Q: What is the target, and where does the binder sit on it?

A: The target is the ribonuclease VapC from Rhodobacterales, possibly just one domain of it. The site is mostly helical, with hydrophobic side chains bordered by charged ones. All structures and binding effects here are computed, not measured.

Q: The binder is a nanobody, numbered sequentially along its chain, and these are the starting sequences.

Target: MIILDTNVLSALRRTERAPQVARWLAAQEDAALRITSITIGEIERGIAMQERRDPQFAADLRQWIDRTMLLFGARILPFGADEARIWGRLSARLGHDGADLMIAACALSHDAVIATRNIADFAPTGARLVDPFAAVP

Nanobody: QVQLVESGGGLVQPRGSLRLSCAASGFTFSYYWMSWYRQAPGKEREMVSTIGKKGSLTNYSDSVKGRFTISRDNAKNTVYLHMNSLKPEDTAVYYCNAALSPDLPWGQGTQVTVSS

The predicted pose of the binder on its target:
């Protein structure tokens, strides 16, 4: 099970601009790929922040997130009570409450690997990590 | 050149079946998650089915779930849509394109008409 963080998922929107990520994803089994409900929330927050600055781009992102939700379907992992307990412990230990800790809680709950560009942000959580952007040919 | 060529549409009676094909060329097909879209007269183009790059991850809109089956053959650079139990509301021009990327140009589509 591999959880794609927001940056890796966003690379799928611009496949030609991230060929190393596209190649890495092509090697993975489709059935192993997940995203979290937290990532959906992060994207919705980004869309809402763009609404006044660039309404056409916000509309394009909204279409894109709707398609992403259809594609992943049941492979969008919920943030439930088990994840919330893990998140609370991580938050207390690490001294913050950012969305990365919620994603890490999902990963720890499922014994999953996080595919992320932001290795340093996730490393303190103890989650297993891979950086698809560092796969340079 | 990058091309997507849809085929297999036609006129069919209600509860009938059709198999659509989409032939892709000019790009690395196996990198792309693919979808079938449809556009009825006076309506916006909508995604009806999507398939992952290796063909094992599939999803469907509620309107076609249980009736349509998407598949792909990466050796042939082709995406398929098997449509069963067709209804008049399935009447539309059907297109294939990337699921998550706006990189690919649209083809001409293939007309599906289900008689009422």
């Amino acid at each position: 099970m591999i959880i794609l963080d927001t940056n890796v998922l966003s690379a799928l929107r611009r496949t030609e601009r991230a060929p190393q990520v596209a190649r890495w994803l092509a090697a993975q089994e489709d059935a192993a790929l997940r995203i979290t409900s937290i990532t959906i929330g992060e994207i919705e927050r980004g869309i809402a922040m763009q609404e006044r600055r660039d309404p056409q781009f916000a509309a394009d992102l909204r279409q894109w997130i709707d398609r992403t939700m259809l594609l992943f379907g049941a492979r969008i992992l919920p943030f439930g009570a088990d994840e919330a307990r893990i998140w609370g412990r991580l938050s207390a230990r690490l001294g913050h409450d950012g969305a990365d800790l919620m994603i890490a809680a999902c990963a720890l709950s499922h014994d999953a690997v996080i595919a992320t560009r932001n290795i340093a942000d996730f490393a303190p959580t103890g989650a297993r990590l891979v950086d698809p952007f560092a796969a340079v040919p | 050149q990058v091309q997507l060529v849809e085929s297999g549409g036609g006129l069919v009676q209600p509860r009938g079946s059709l198999r659509l094909s989409c032939a892709a060329s000019g790009f690395t097909f196996s990198y792309y998650w693919m979808s079938w879209y449809r556009q009825a007269p006076g309506k916006e183009r909508e995604m009806v089915s999507t398939i992952g790059k290796k063909g094992s991850l599939t999803n469907y809109s509620d309107s076609v779930k249980g009736r349509f089956t998407i598949s792909r053959d990466n050796a042939k650079n082709t995406v398929y849509l098997h449509m069963n139990s067709l209804k008049p509301e399935d009447t539309a021009v059907y297109y294939c394109n990337a699921a998550l990327s706006p990189d690919l140009p649209w083809g001409q589509g293939t007309q599906v008409t289900v008689s009422s």

The first trial is G52F, in the binder's CDR2. What does it do?

A: Gly52 only grazes the target's Asp30. With phenylalanine there, the design is far superior by the score and becomes the best design so far. The ring rests against the target's Asp30, Leu71 and Phe72, probably covering hydrophobic surface that glycine leaves bare.

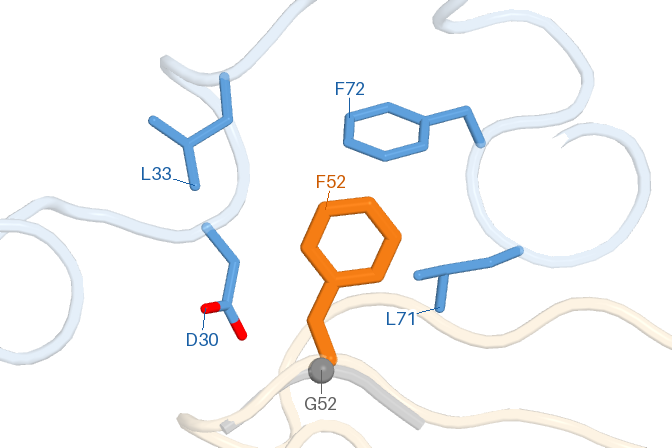
G52F beside the target's Asp30, Leu33, Leu71 and Phe72, with the old residue gray, the new one orange and target residues blue. Throughout, dashed lines are the polar contacts of just the one model drawn; the text follows the consensus of the predictions, so the two can differ.

Q: What about Y31E with W33L, in CDR1?

A: Tyr31 lies against the target's Ala22, Arg23 and Ala26, and Trp33 against its Leu12, Leu33, Leu71 and Phe72. The pair is far inferior by the score and is dropped. No reliable binding arrangement emerges. Removing both rings may cost too much packing, but their effects cannot be separated.

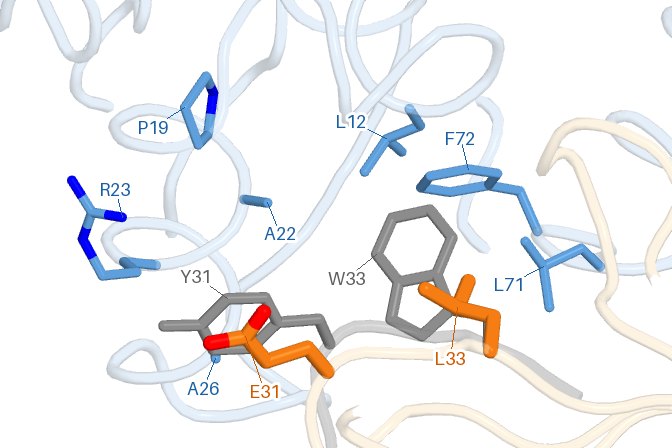
Y31E and W33L with the target's Leu12, Ala22, Arg23, Ala26, Leu71 and Phe72.

Q: And D103Q, in CDR3?

A: Asp103 forms a salt bridge with the target's Arg14 and a hydrogen bond to its Thr15 backbone, while sitting near the like-charged Glu16. By the score, glutamine is inferior, so aspartate stays. Gln103 finds no stable partner, and the binder's Tyr32 and Ser101 also lose contacts. Aspartate's hold here apparently outweighs any repulsion.

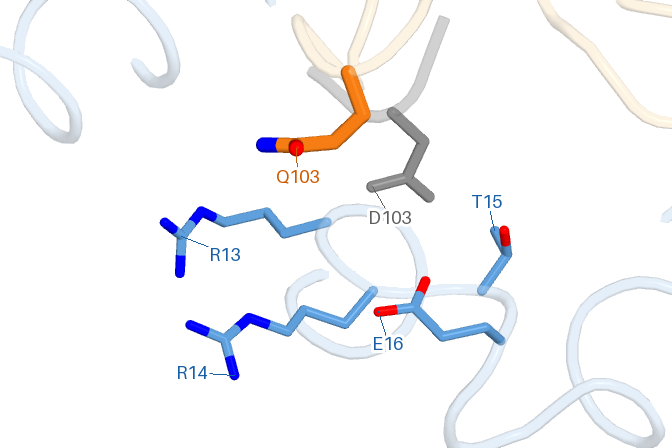
D103Q beside the target's Arg13, Arg14, Thr15 and Glu16.

Q: How does Y31N fare together with D103M?

A: Tyr31 covers the target's Ala22, Arg23 and Ala26, and Asp103 meets its Arg14 to Glu16. This combination is inferior by the score and is not kept. Asn31 merely brushes Ala26, while Met103 lies against the target's Arg67 instead. Either lost set of contacts could be responsible.

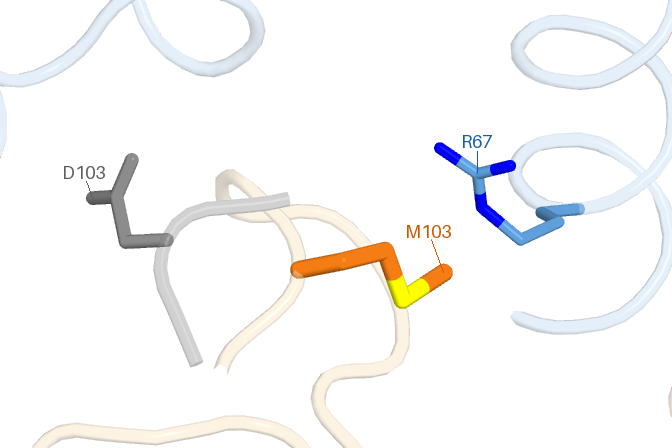
D103M near the target's Arg67, with the old binder laid onto the new pose.

Q: What happens with F52I?

A: Phe52 touches the target's Asp30, Leu71 and Phe72. Isoleucine proves far inferior by the score, and phenylalanine remains. The complex has no dependable predicted arrangement. Hydrophobicity alone seems insufficient, perhaps because a short, branched side chain cannot cover what a flat ring does.

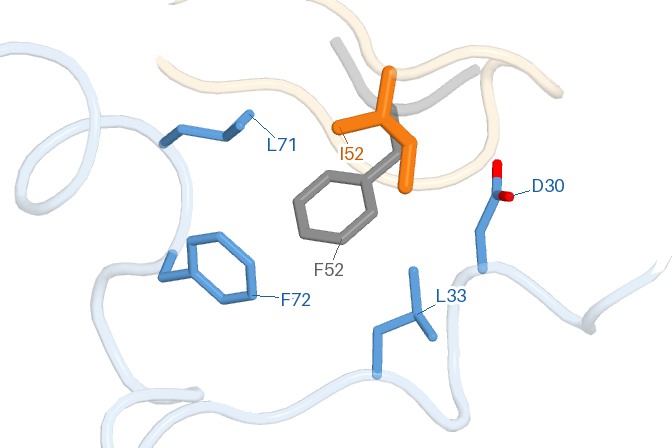
F52I with the target's Asp30, Leu33, Leu71 and Phe72.

Q: What does D103Y do?

A: It replaces the aspartate lying along the target's Arg14 to Glu16. The result is inferior by the score and is set aside. Tyr103 leans on the target's Arg67 and hydrogen-bonds to it, while the binder's Tyr31, Tyr32 and Trp33 each lose a contact. Like glutamine and methionine, tyrosine leaves aspartate's partners behind, which probably loosens this edge of the interface.

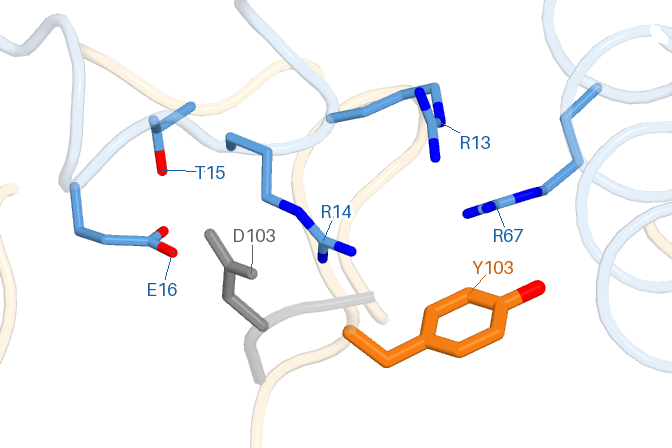
D103Y with the target's Arg13 to Glu16 and Arg67.

Q: And its neighbor, with P102I?

A: Pro102 rests on the target's Arg13. Isoleucine is superior by the score by a wide margin and joins Phe52 in the best design so far. It touches both Arg13 and Arg14 and makes a backbone-to-backbone hydrogen bond with Arg13. Proline has no backbone NH to donate, which may explain the gain. The binder's Asp103 now lies against Thr15 but loses its salt bridge, so that bridge appears dispensable.

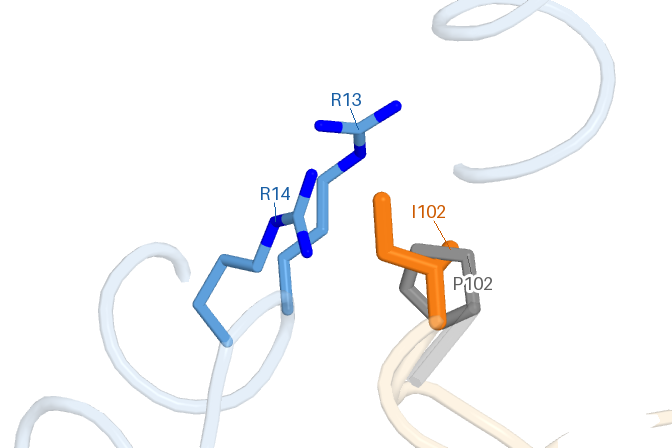
P102I beside the target's Arg13 and Arg14.

Q: How about L100W, also in CDR3?

A: Leu100 sits against the target's Leu12, Thr68 and Leu71, with a backbone hydrogen bond to its Trp64. By the score, tryptophan is far inferior, and leucine is retained. Trp100 touches more of the target, including Leu9 and Phe72, but the binder's Trp33, Ala99 and Ser101 all lose contacts. The bulky ring may displace its neighbors.

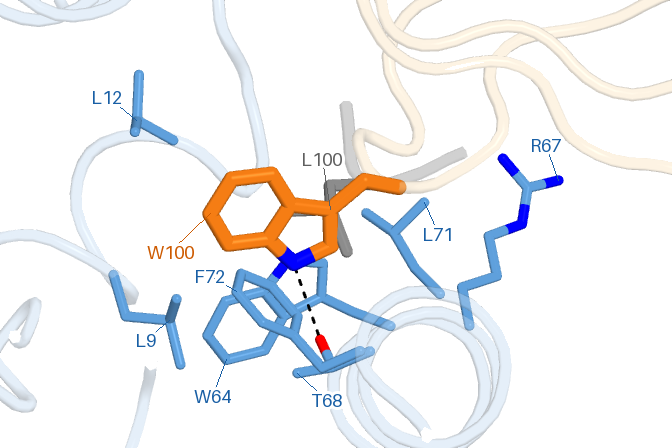
L100W among the target's Leu9, Leu12, Trp64, Thr68, Leu71 and Phe72.

Q: What comes of F52R?

A: Phe52 spans the target's Asp30, Leu71 and Phe72. The arginine variant is discarded as far inferior by the score. Arg52 still touches Asp30 and hydrogen-bonds to the Leu71 backbone, but it gives up the hydrophobic packing and approaches the target's positive Arg75. Both effects probably count against it.

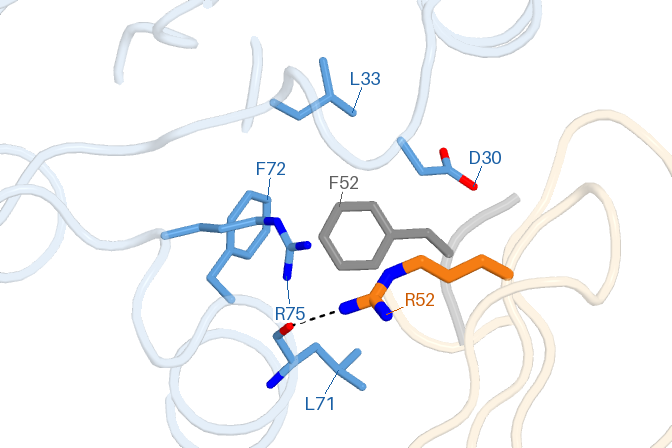
F52R with the target's Asp30, Leu71, Phe72 and Arg75.

Q: And Y32K, in CDR1?

A: Tyr32 leans on the target's Thr15. Lysine is inferior by the score, so tyrosine stays. Lys32 hydrogen-bonds to Thr15, but the binder's Asp103 loses its packing against Arg14 and Thr15, and Ser101 switches backbone partners from Arg13 to Leu12. The ring may help keep CDR3 seated.

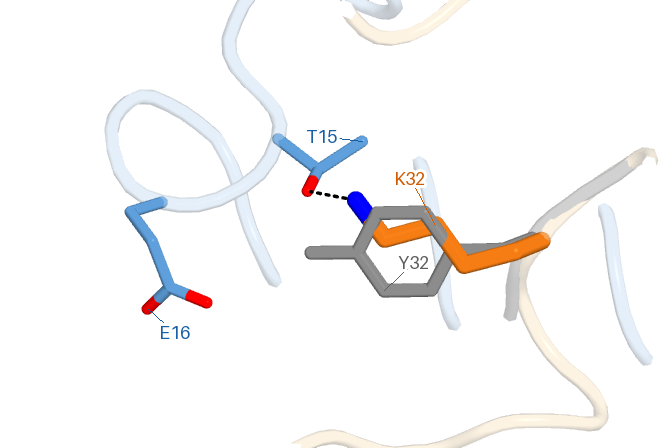
Y32K beside the target's Thr15 and Glu16.

Q: What does F52W give?

A: It replaces the ring touching the target's Asp30, Leu71 and Phe72. The two designs are about level by the score, and Phe52 is kept. Trp52 preserves those contacts, reaches the target's Leu33 and Arg75, and hydrogen-bonds to the Leu71 backbone. Either aromatic ring seems to serve, and the contacts do not explain why the additions bring no gain.

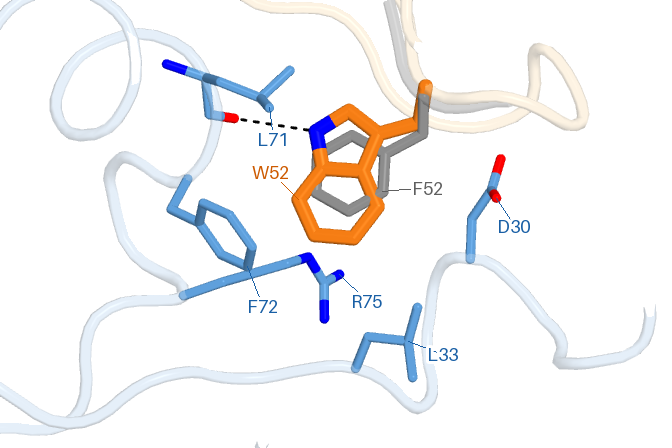
F52W with the target's Asp30, Leu33, Leu71, Phe72 and Arg75.

Q: What about Y32F combined with F52L?

A: Tyr32 contacts the target's Thr15, and Phe52 its Asp30, Leu71 and Phe72. Together the substitutions are far inferior by the score, and neither is kept. Phe32 scarcely reaches Thr15, Leu52 misses Phe72, and the binder's Gly55 and Ser56 lose backbone hydrogen bonds to Asp30. This fits a preference for a ring at 52, though Y32F may contribute.

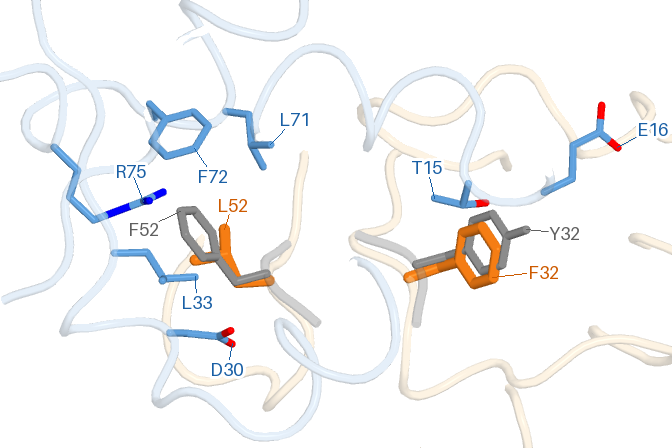
Y32F and F52L with the target's Thr15, Asp30, Leu71, Phe72 and Arg75.

Q: How do K53M and L57E fare together in CDR2?

A: Lys53 lies on the target's Leu25 and Ala26, hydrogen-bonds to the Leu25 and Gln28 backbones, and forms a salt bridge with Asp30. Leu57 touches the target's Asp30 and Arg75. The pair is superior by the score, and both enter the best design so far. Met53 keeps the packing without the polar bonds. Glu57 forms a salt bridge with Arg75, which also gains a hydrogen bond from the binder's Thr58 backbone. Charge pairing plausibly helps, but neither substitution is tested alone.

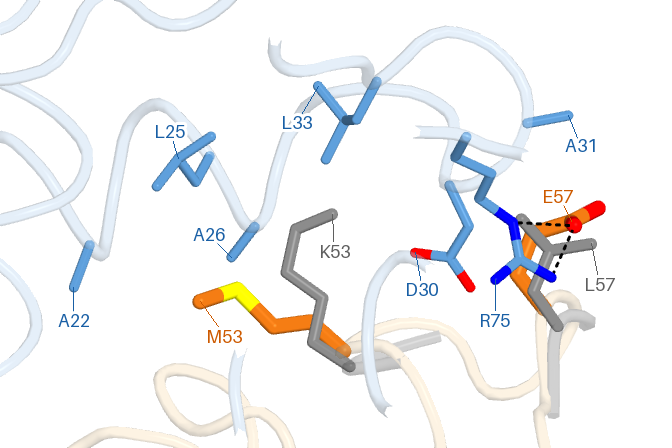
K53M and L57E with the target's Leu25, Ala26, Asp30, Ala31 and Arg75.

Q: And S30D, in CDR1?

A: The binder's Ser30 just skims the target's Ala26. The design is essentially unchanged by the score, and serine stays. Aspartate makes equally little contact, so the position is probably too peripheral to matter much.

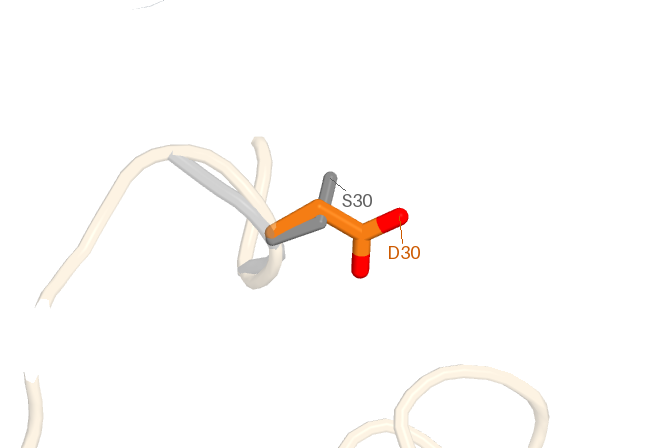
S30D, with no target residue close enough to be drawn.

Q: What happens with Y31I and E57Y?

A: Tyr31 covers the target's Ala22, Arg23 and Ala26, while Glu57 touches its Asp30 and Ala31 and pairs with Arg75. The variant is roughly tied by the score and is not adopted. Ile31 keeps tyrosine's partners. Tyr57 trades the salt bridge for packing on the target's Phe72 and Arg75 and hydrogen bonds to the Phe72 and Ala74 backbones. Both positions may allow alternatives, or the effects may cancel.

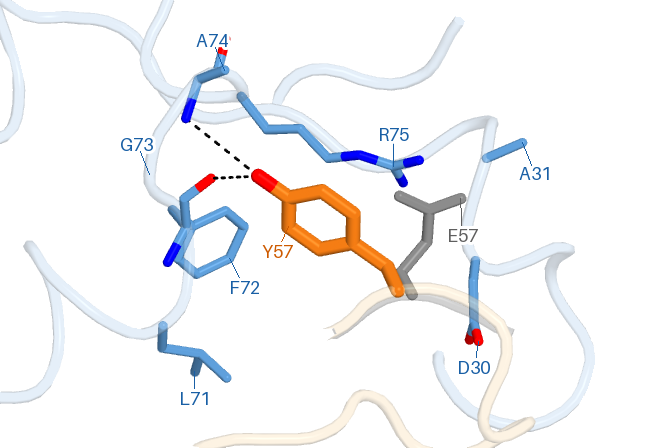
E57Y with the target's Asp30, Ala31, Phe72, Ala74 and Arg75.

Q: Which design is best overall?

A: The one carrying G52F, K53M, L57E and P102I. It is far superior to the start by the score, and its interface is predicted with confidence.

Final nanobody: QVQLVESGGGLVQPRGSLRLSCAASGFTFSYYWMSWYRQAPGKEREMVSTIFMKGSETNYSDSVKGRFTISRDNAKNTVYLHMNSLKPEDTAVYYCNAALSIDLPWGQGTQVTVSS

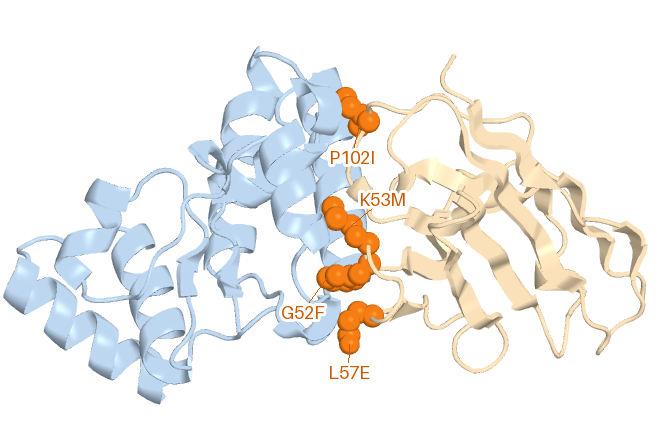
The whole final complex, with the target pale blue, the binder pale orange and side chains that differ from the start as orange spheres.

Q: What does this target want from a binder?

A: The predictions favor hydrophobic cover around the target's Leu71 and Phe72, supplied by an aromatic ring at binder position 52 alongside Trp33 and Leu100. Along the target's Arg13 to Glu16, they favor Ile102 with its backbone hydrogen bond, supported by Asp103 and Tyr32.

In CDR2, the binder's residues 54 to 56 hydrogen-bond to the target's Asp30, and the favored pair puts Met53 against Leu25 and Ala26 and Glu57 beside Arg75. Binder position 31 seems to suit a side chain that can cover the target's Ala22, Arg23 and Ala26.

The predictions argue against glycine, aliphatic side chains or arginine at 52, tryptophan at 100, lysine at 32, replacing Asp103, and removing the rings at 31 and 33 together. Extra contacts at one position do not ensure stronger predicted binding, especially when neighboring residues lose theirs.